# Minibinder mutations at a thioredoxin interface

Target, thioredoxin: MVDAGDDDFTEVAERADVPVVVDLWATWCGPCRMVSPALEKVATDLAGRIKLVKVDVDKNPRLSRRFEVQAVPTLLILDRGETVARQAGAAPAPALRRWVEQSITTRKG

Starting binder: NPFYVLYAAVFRPERISHEEMKEIVKEKVRKQFGENVEVKVEIEDIFPDKGRVAYLVKILWRYKQ

Predicted starting complex, target first:
Amino acid sequence: MVDAGDDDFTEVAERADVPVVVDLWATWCGPCRMVSPALEKVATDLAGRIKLVKVDVDKNPRLSRRFEVQAVPTLLILDRGETVARQAGAAPAPALRRWVEQSITTRKG
Amino acid sequence: NPFYVLYAAVFRPERISHEEMKEIVKEKVRKQFGENVEVKVEIEDIFPDKGRVAYLVKILWRYKQ
């Protein structure tokens, strides 16, 4: 999973060749810590079909404002820079996998 | 039919009643998962965060029927 911030988000997340799952999180957020290992498992199971990026909302106020972060964790799925899915809250890995898979299959035309 | 569980920290510009916060969270759940859901919200902690208030919530939800 790759860290991104206000200064490199475009290169790290928006210009990626695969869908990007963005984890908007904070260090004090207990539920946020449960999401990282769940997302890593999902990325492993999907092998090369997604990229994981995490953004600390306290360190990156421009991204936090841009995405109107009102809760942590907040998860986004970006497809070629466009937000195609958004979900608030920490969920177990099977639920996250289902959500990611459903979101990336709707991108194909 | 078991409940799905979500945990989140939700920000507010100022402290509000528990009843108000629970309704805000339920509306966000309905927006995220659709109107045909049963939702229960428990507020587990409230603390200040950089001039705002964070509510730590446990959310139980499921599709009706």
């Amino acid at each position: 999973m790759v860290d991104a911030g206000d200064d490199d988000f475009t290169e790290v997340a928006e210009r990626a060749d695969v869908p990007v799952v963005v984890d908007l999180w904070a260090t004090w957020c207990g539920p946020c810590r449960m999401v990282s290992p769940a997302l890593e498992k999902v990325a492993t199971d999907l092998a090369g079909r997604i990229k994981l990026v995490k953004v600390d909302v306290d360190k990156n106020p421009r991204l936090s404002r841009r995405f109107e972060v009102q809760a942590v964790p907040t998860l986004l799925i970006l497809d070629r820079g466009e937000t195609v899915a958004r979900q608030a809250g920490a969920a177990p890995a099977p639920a996250l996998r289902r959500w990611v898979e459903q979101s990336i299959t709707t991108r194909k035309g | 039919n078991p409940f799905y569980v979500l945990y989140a920290a939700v920000f507010r510009p100022e402290r509000i009643s528990h009843e108000e916060m629970k309704e805000i969270v339920k509306e966000k759940v309905r927006k995220q998962f659709g109107e045909n859901v049963e939702v229960k919200v428990e507020i587990e902690d409230i603390f200040p965060d950089k001039g705002r208030v964070a509510y730590l919530v446990k959310i139980l939800w499921r599709y009706k029927q």

All structures and effects on binding described here were predicted computationally, not measured.

## The binder's first strand and helix

The L6R mutation compromised predicted affinity for the target. In the starting design, Leu6 on the binder's first strand rested against the target's Gly89 and Ala91. With arginine, the binder could not be placed reliably, perhaps because a long, charged side chain suited this small nonpolar patch poorly.

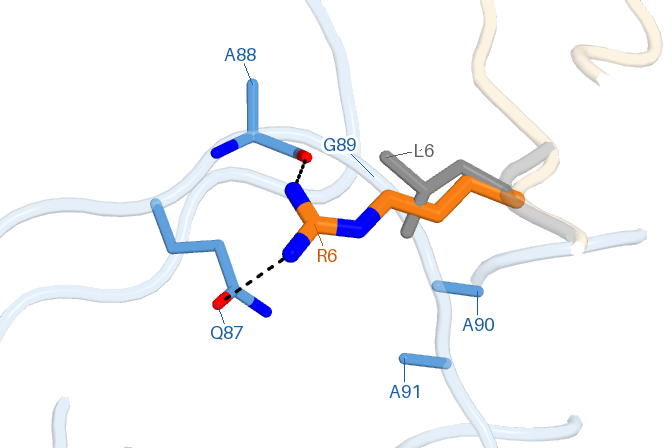
L6R beside target residues Gln87 to Ala91, with the old side chain in gray, the new one in orange and the target's residues in blue. Each close-up shows one of several predicted models, with close polar atoms joined by dashes; the discussion ignores those that don't recur across predictions.

Adding Q32M to the starting binder was expected to make binding weaker. Gln32, on the binder's helix, lay against the target's Gln87 and hydrogen-bonded to the backbone of target Ala88. Methionine's side chain is a poor hydrogen-bonding partner, a plausible cause, although the modelled complex was too uncertain to confirm it.

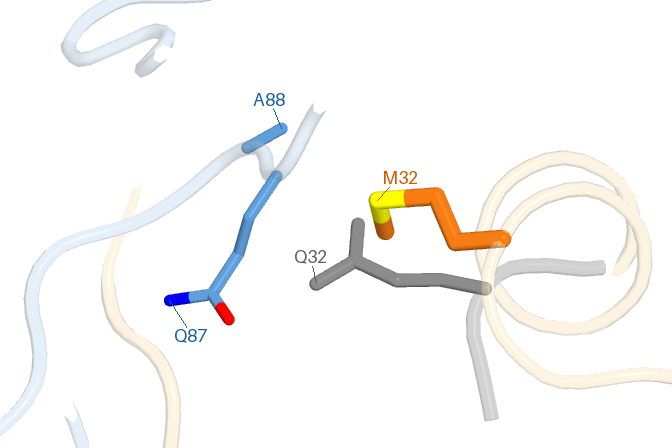
Q32M with the target's Gln87 and Ala88.

The A9M variant showed poorer predicted binding. Ala9, on the binder's first strand, touched the target's Trp28 and paired backbone to backbone with its Val72. No dependable binding mode emerged with methionine, whose extra bulk may have been hard to fit where the two backbones met.

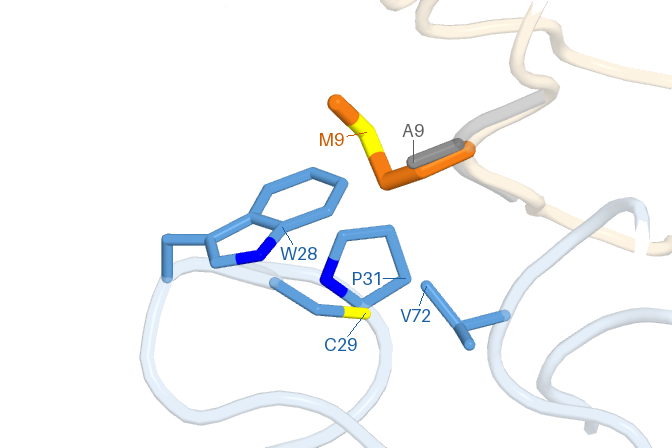
A9M with the target's Trp28, Cys29, Pro31 and Val72.

Q32D, when placed in the starting design, shifted computed binding unfavorably. It shortened the binder side chain that had reached the target's Gln87 and Ala88 and gave it a negative charge. The binder's placement became uncertain, leaving no contacts to explain the result. The starting design remained the running best.

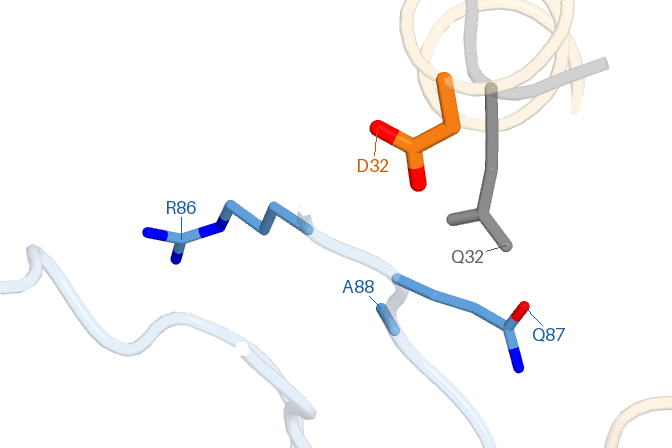
Q32D in the starting binder, with the target's Arg86, Gln87 and Ala88.

## The second strand and the target's Trp28

The D49A mutation greatly boosted predicted affinity, and this design became the running best. Asp49, on the binder's second strand, had touched the target's Trp28 while sitting near another negative charge, target Asp58. Alanine kept the tryptophan contact, and relief of the repulsion probably explained the gain. The binder's Val5 and Val10 also picked up contacts with the target's Pro92 and Ala71, respectively, although binder Lys50 lost its salt bridge to Asp58.

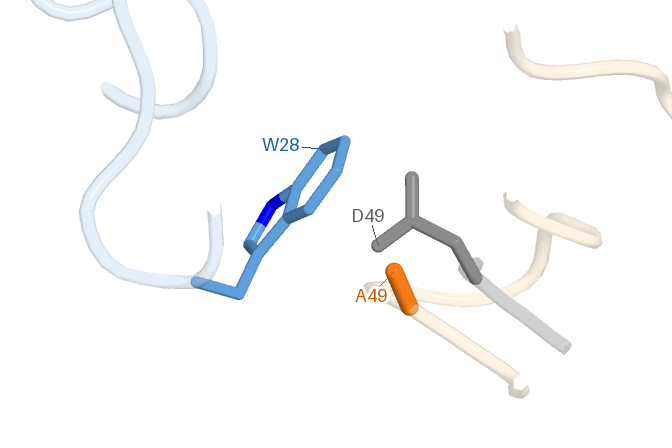
D49A with the target's Trp28.

Adding F47K to the binder, which now carried D49A, was predicted to weaken binding. Phe47 on the binder's second strand had leaned on the target's Trp28, whereas lysine only grazed it, apparently a poor substitute for an aromatic ring. The binder's Val10, Phe11 and Leu56 also lost their respective contacts with the target's Ala71, Val69 and Pro31.

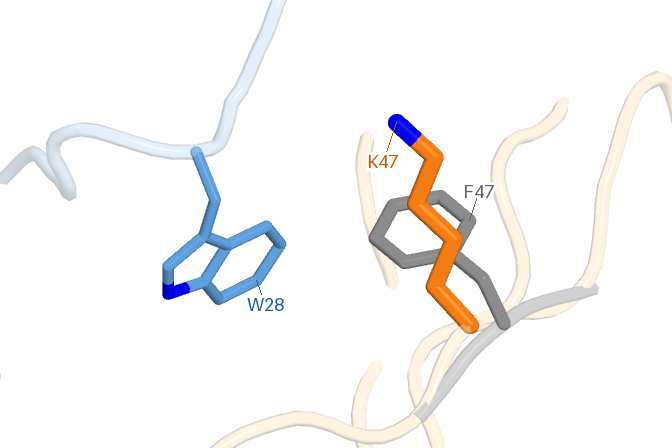
F47K with the target's Trp28.

## Along the target's Arg86 to Pro92

The L6Q variant showed much poorer modelled binding than the running best. Glutamine traded the binder's packing against target Gly89 and Ala91 for a hydrogen bond to the backbone of target Ala88, and binder Val5 and Val10 let go of the target's Pro92 and Ala71. Together with L6R, this suggested that nonpolar packing was worth more here than a polar group.

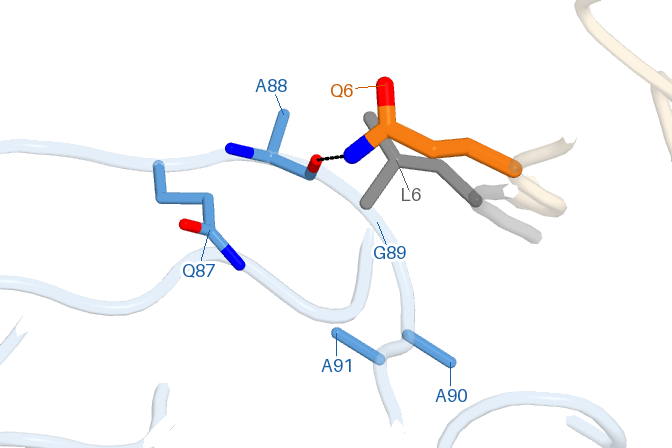
L6Q with target residues Gln87 to Ala91.

A8I, when placed in the running best, shifted predicted binding sharply for the worse. Ala8 on the binder's first strand had only brushed the target's Pro31, Val72, Pro73 and Gly89. Isoleucine pressed against target Ala71, Ala88 and Gly89, but the binder's Val5 and Val10 again lost their contacts. The branched side chain may have wedged the strand out of position, gaining local contact at its neighbors' expense.

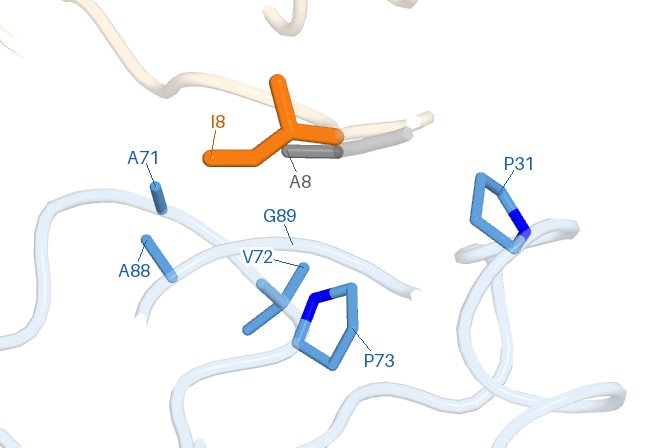
A8I among the target's Pro31, Ala71, Val72, Pro73, Ala88 and Gly89.

The Q32D mutation, this time made alongside D49A, boosted predicted affinity and was carried forward. Like glutamine, aspartate lay against the target's Gln87 and hydrogen-bonded to its Ala88 backbone. Binder Phe33 now reached Gln87 too, while binder Val5 left target Pro92. The same mutation had been unfavorable in the starting design, so its effect depended on position 49. Possibly an added negative charge was tolerated only once the repulsion there was gone.

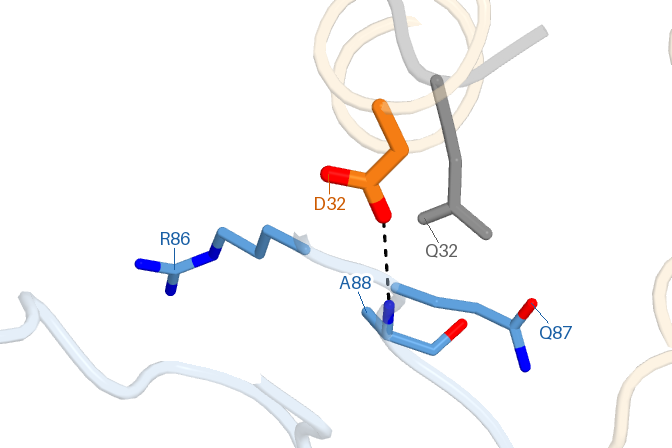
Q32D in the D49A binder, with the target's Arg86, Gln87 and Ala88.

Adding F33E to the new running best was expected to make binding far weaker. Phe33 on the binder's helix had rested on the target's Gln87, but glutamate found no lasting partner. Binder Asp32 lost its hold on target Gln87 and Ala88, and binder Lys28 lost its hydrogen bond to target Gln70. Removing the ring and placing two acids side by side probably unsettled the helix against the target.

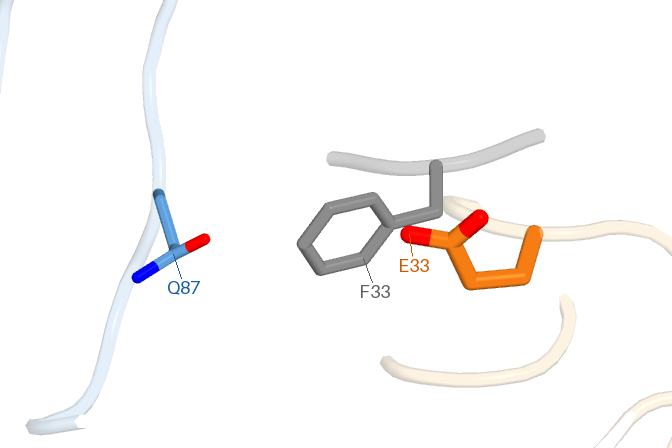
F33E with the target's Gln87.

The F33H variant showed better predicted binding and became the running best, retaining D49A and Q32D. Histidine preserved the packing against the target's Gln87 and added a hydrogen bond to it, while binder Asp32 gained contact with target Arg86. A flat ring with polar nitrogens seemed to suit the glutamine better than a purely hydrocarbon one.

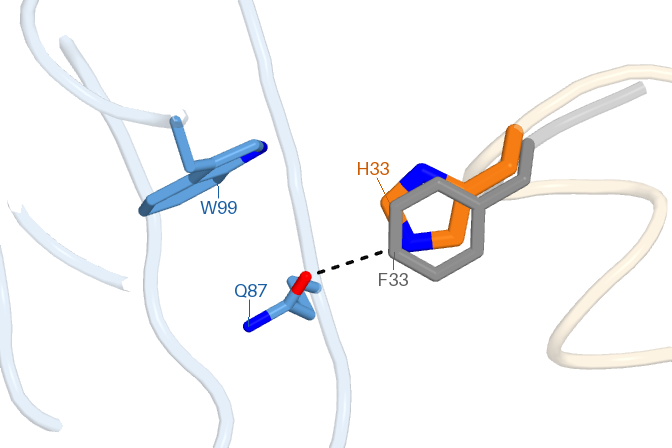
F33H with the target's Gln87 and Trp99.

L6M, when placed in the running best, left computed binding about where it was and was not kept. In this background, binder Leu6 touched the target's Gln87 and Gly89. Methionine held both and also reached target Ala90, to no clear benefit. The position appeared to accept another hydrophobic side chain of similar size.

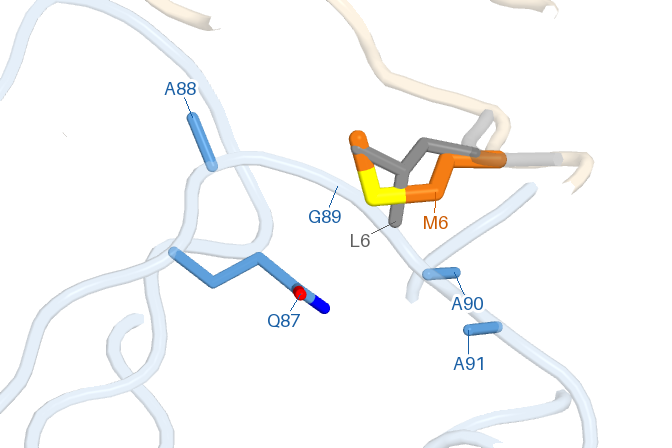
L6M with target residues Gln87 to Ala91.

## Around the target's Trp28 to Pro31

The A9F mutation severely compromised predicted affinity. Phenylalanine kept alanine's contact with the target's Trp28 and its backbone hydrogen bond to target Val72, and extended to the target's Cys29 and Pro31. However, binder Phe11 came away from target Val69, and binder Lys50 from Trp28. As with methionine, the likely problem was bulk at a closely fitted spot.

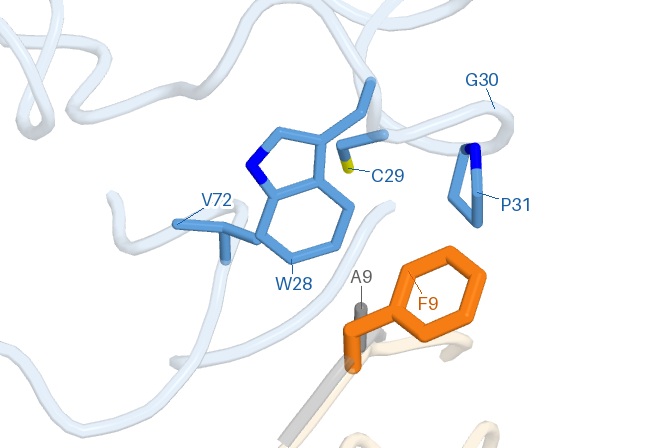
A9F with target residues Trp28 to Pro31 and Val72.

Adding F47Y to the binder was predicted to make little difference to binding, and phenylalanine stayed. Tyrosine lay against the target's Trp28 as phenylalanine had, which suggested that the shared aromatic ring did the work and the hydroxyl added little.

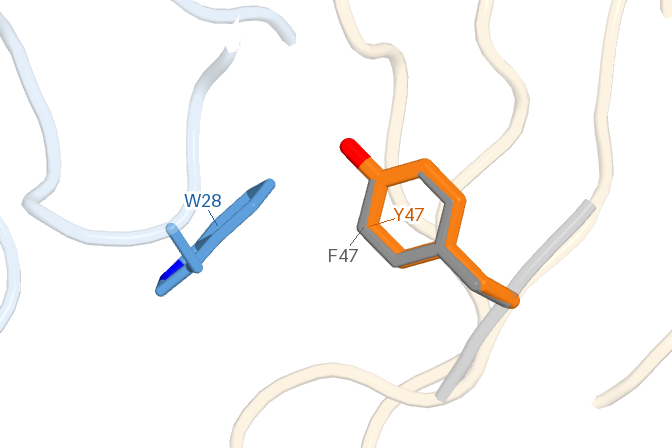
F47Y with the target's Trp28.

The A9E variant showed poorer modelled binding. Glutamate retained alanine's contacts with the target's Trp28 and Val72, reached its Cys29 and Pro31, and hydrogen-bonded to its Gly30 backbone, while binder Lys50 lost contact with target Asp58. Crowding, and perhaps the cost of partly burying a charge, seemed to outweigh the new interactions. Every larger residue tried at binder position 9 fared worse than alanine.

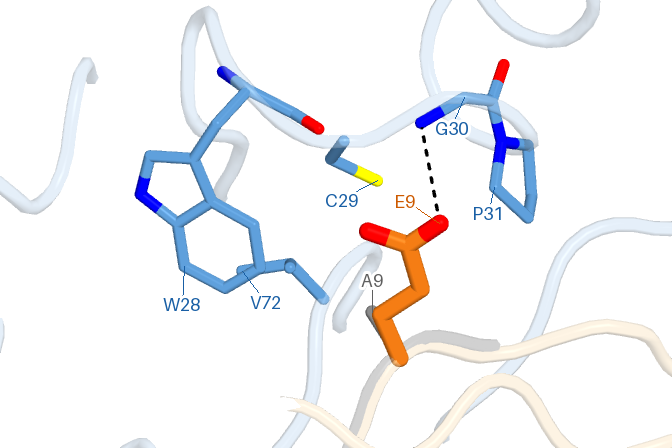
A9E with target residues Trp28 to Pro31 and Val72.

F47A, when placed in the running best, shifted predicted binding unfavorably. Where the binder's phenylalanine had met the target's Trp28, alanine made no consistent contact. Binder Lys50 regained a salt bridge with target Asp58, but this apparently could not make up for the missing ring.

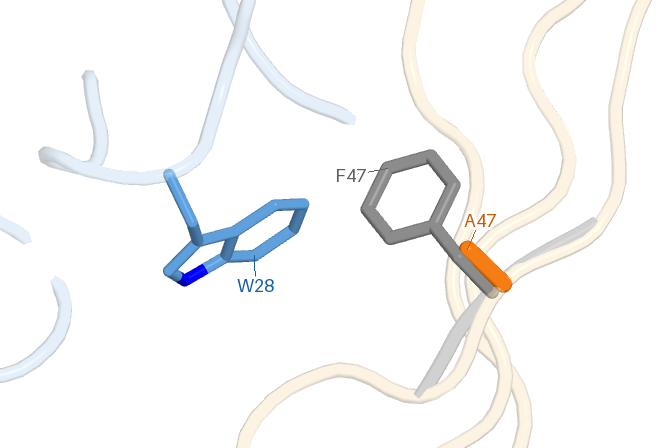
F47A with the target's Trp28.

The A49G mutation lowered computed affinity for the target. Binder Ala49 had sat against the target's Trp28, and glycine, lacking the methyl group, did not sustain that contact. Its flexibility may also have loosened the strand. Alanine therefore seemed to contribute something of its own beyond being uncharged.

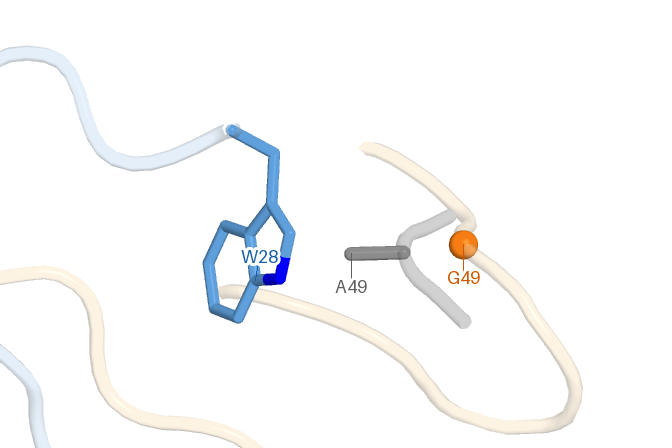
A49G with the target's Trp28.

Adding F47I to the binder was expected to make binding weaker. Isoleucine failed to maintain phenylalanine's contact with the target's Trp28, and binder Leu56 left target Pro31, although binder Tyr7 gained a contact with target Met34. Hydrophobicity alone appeared insufficient here without the reach and flat face of a ring.

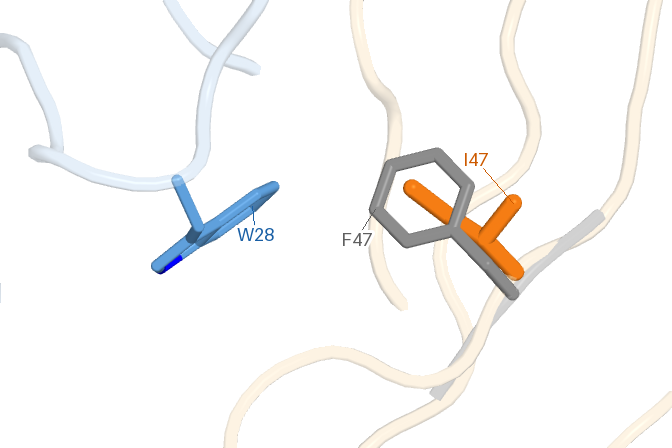
F47I with the target's Trp28.

## The interface as a whole

The best design overall combined Q32D, F33H and D49A. Its interface was modelled with confidence, and it was predicted to bind far better than the starting design.

Its sequence: NPFYVLYAAVFRPERISHEEMKEIVKEKVRKDHGENVEVKVEIEDIFPAKGRVAYLVKILWRYKQ

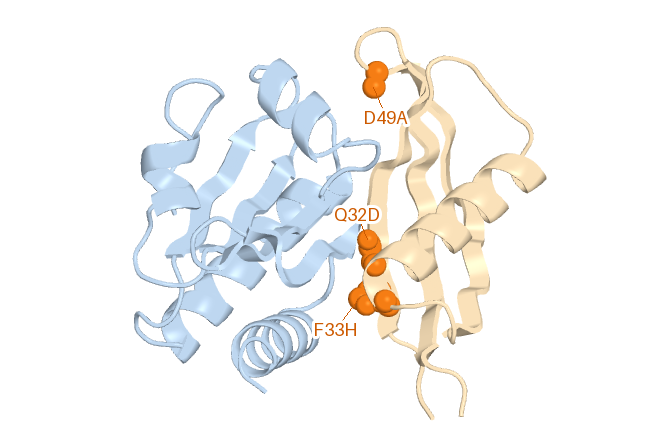
The final complex, with thioredoxin in pale blue, the binder in pale orange and the side chains that differ from the start as orange spheres.

The predictions favored a binder whose first strand ran closely along the target, with Tyr7, Ala9 and Phe11 making backbone hydrogen bonds to the target's Ala90, Val72 and Gln70, respectively. That strand did best with a hydrophobic leucine or methionine at position 6 and with small alanines at positions 8 and 9.

Around the target's Trp28, they favored an aromatic ring at binder position 47 and alanine at 49, while the nearby target Asp58 formed a salt bridge with binder Arg52. On the binder's helix, the preferred residues were histidine at 33, which both touched and hydrogen-bonded to target Gln87, and aspartate at 32, which bonded to the target's Ala88 backbone but helped only with D49A present.

The changes to avoid in the binder, by these predictions, were polar side chains at 6, added bulk at 8 or 9, an acid at 33 or 49, glycine at 49 and loss of the ring at 47. Extra contacts at a single position were a poor guide, since several came at the expense of packing elsewhere.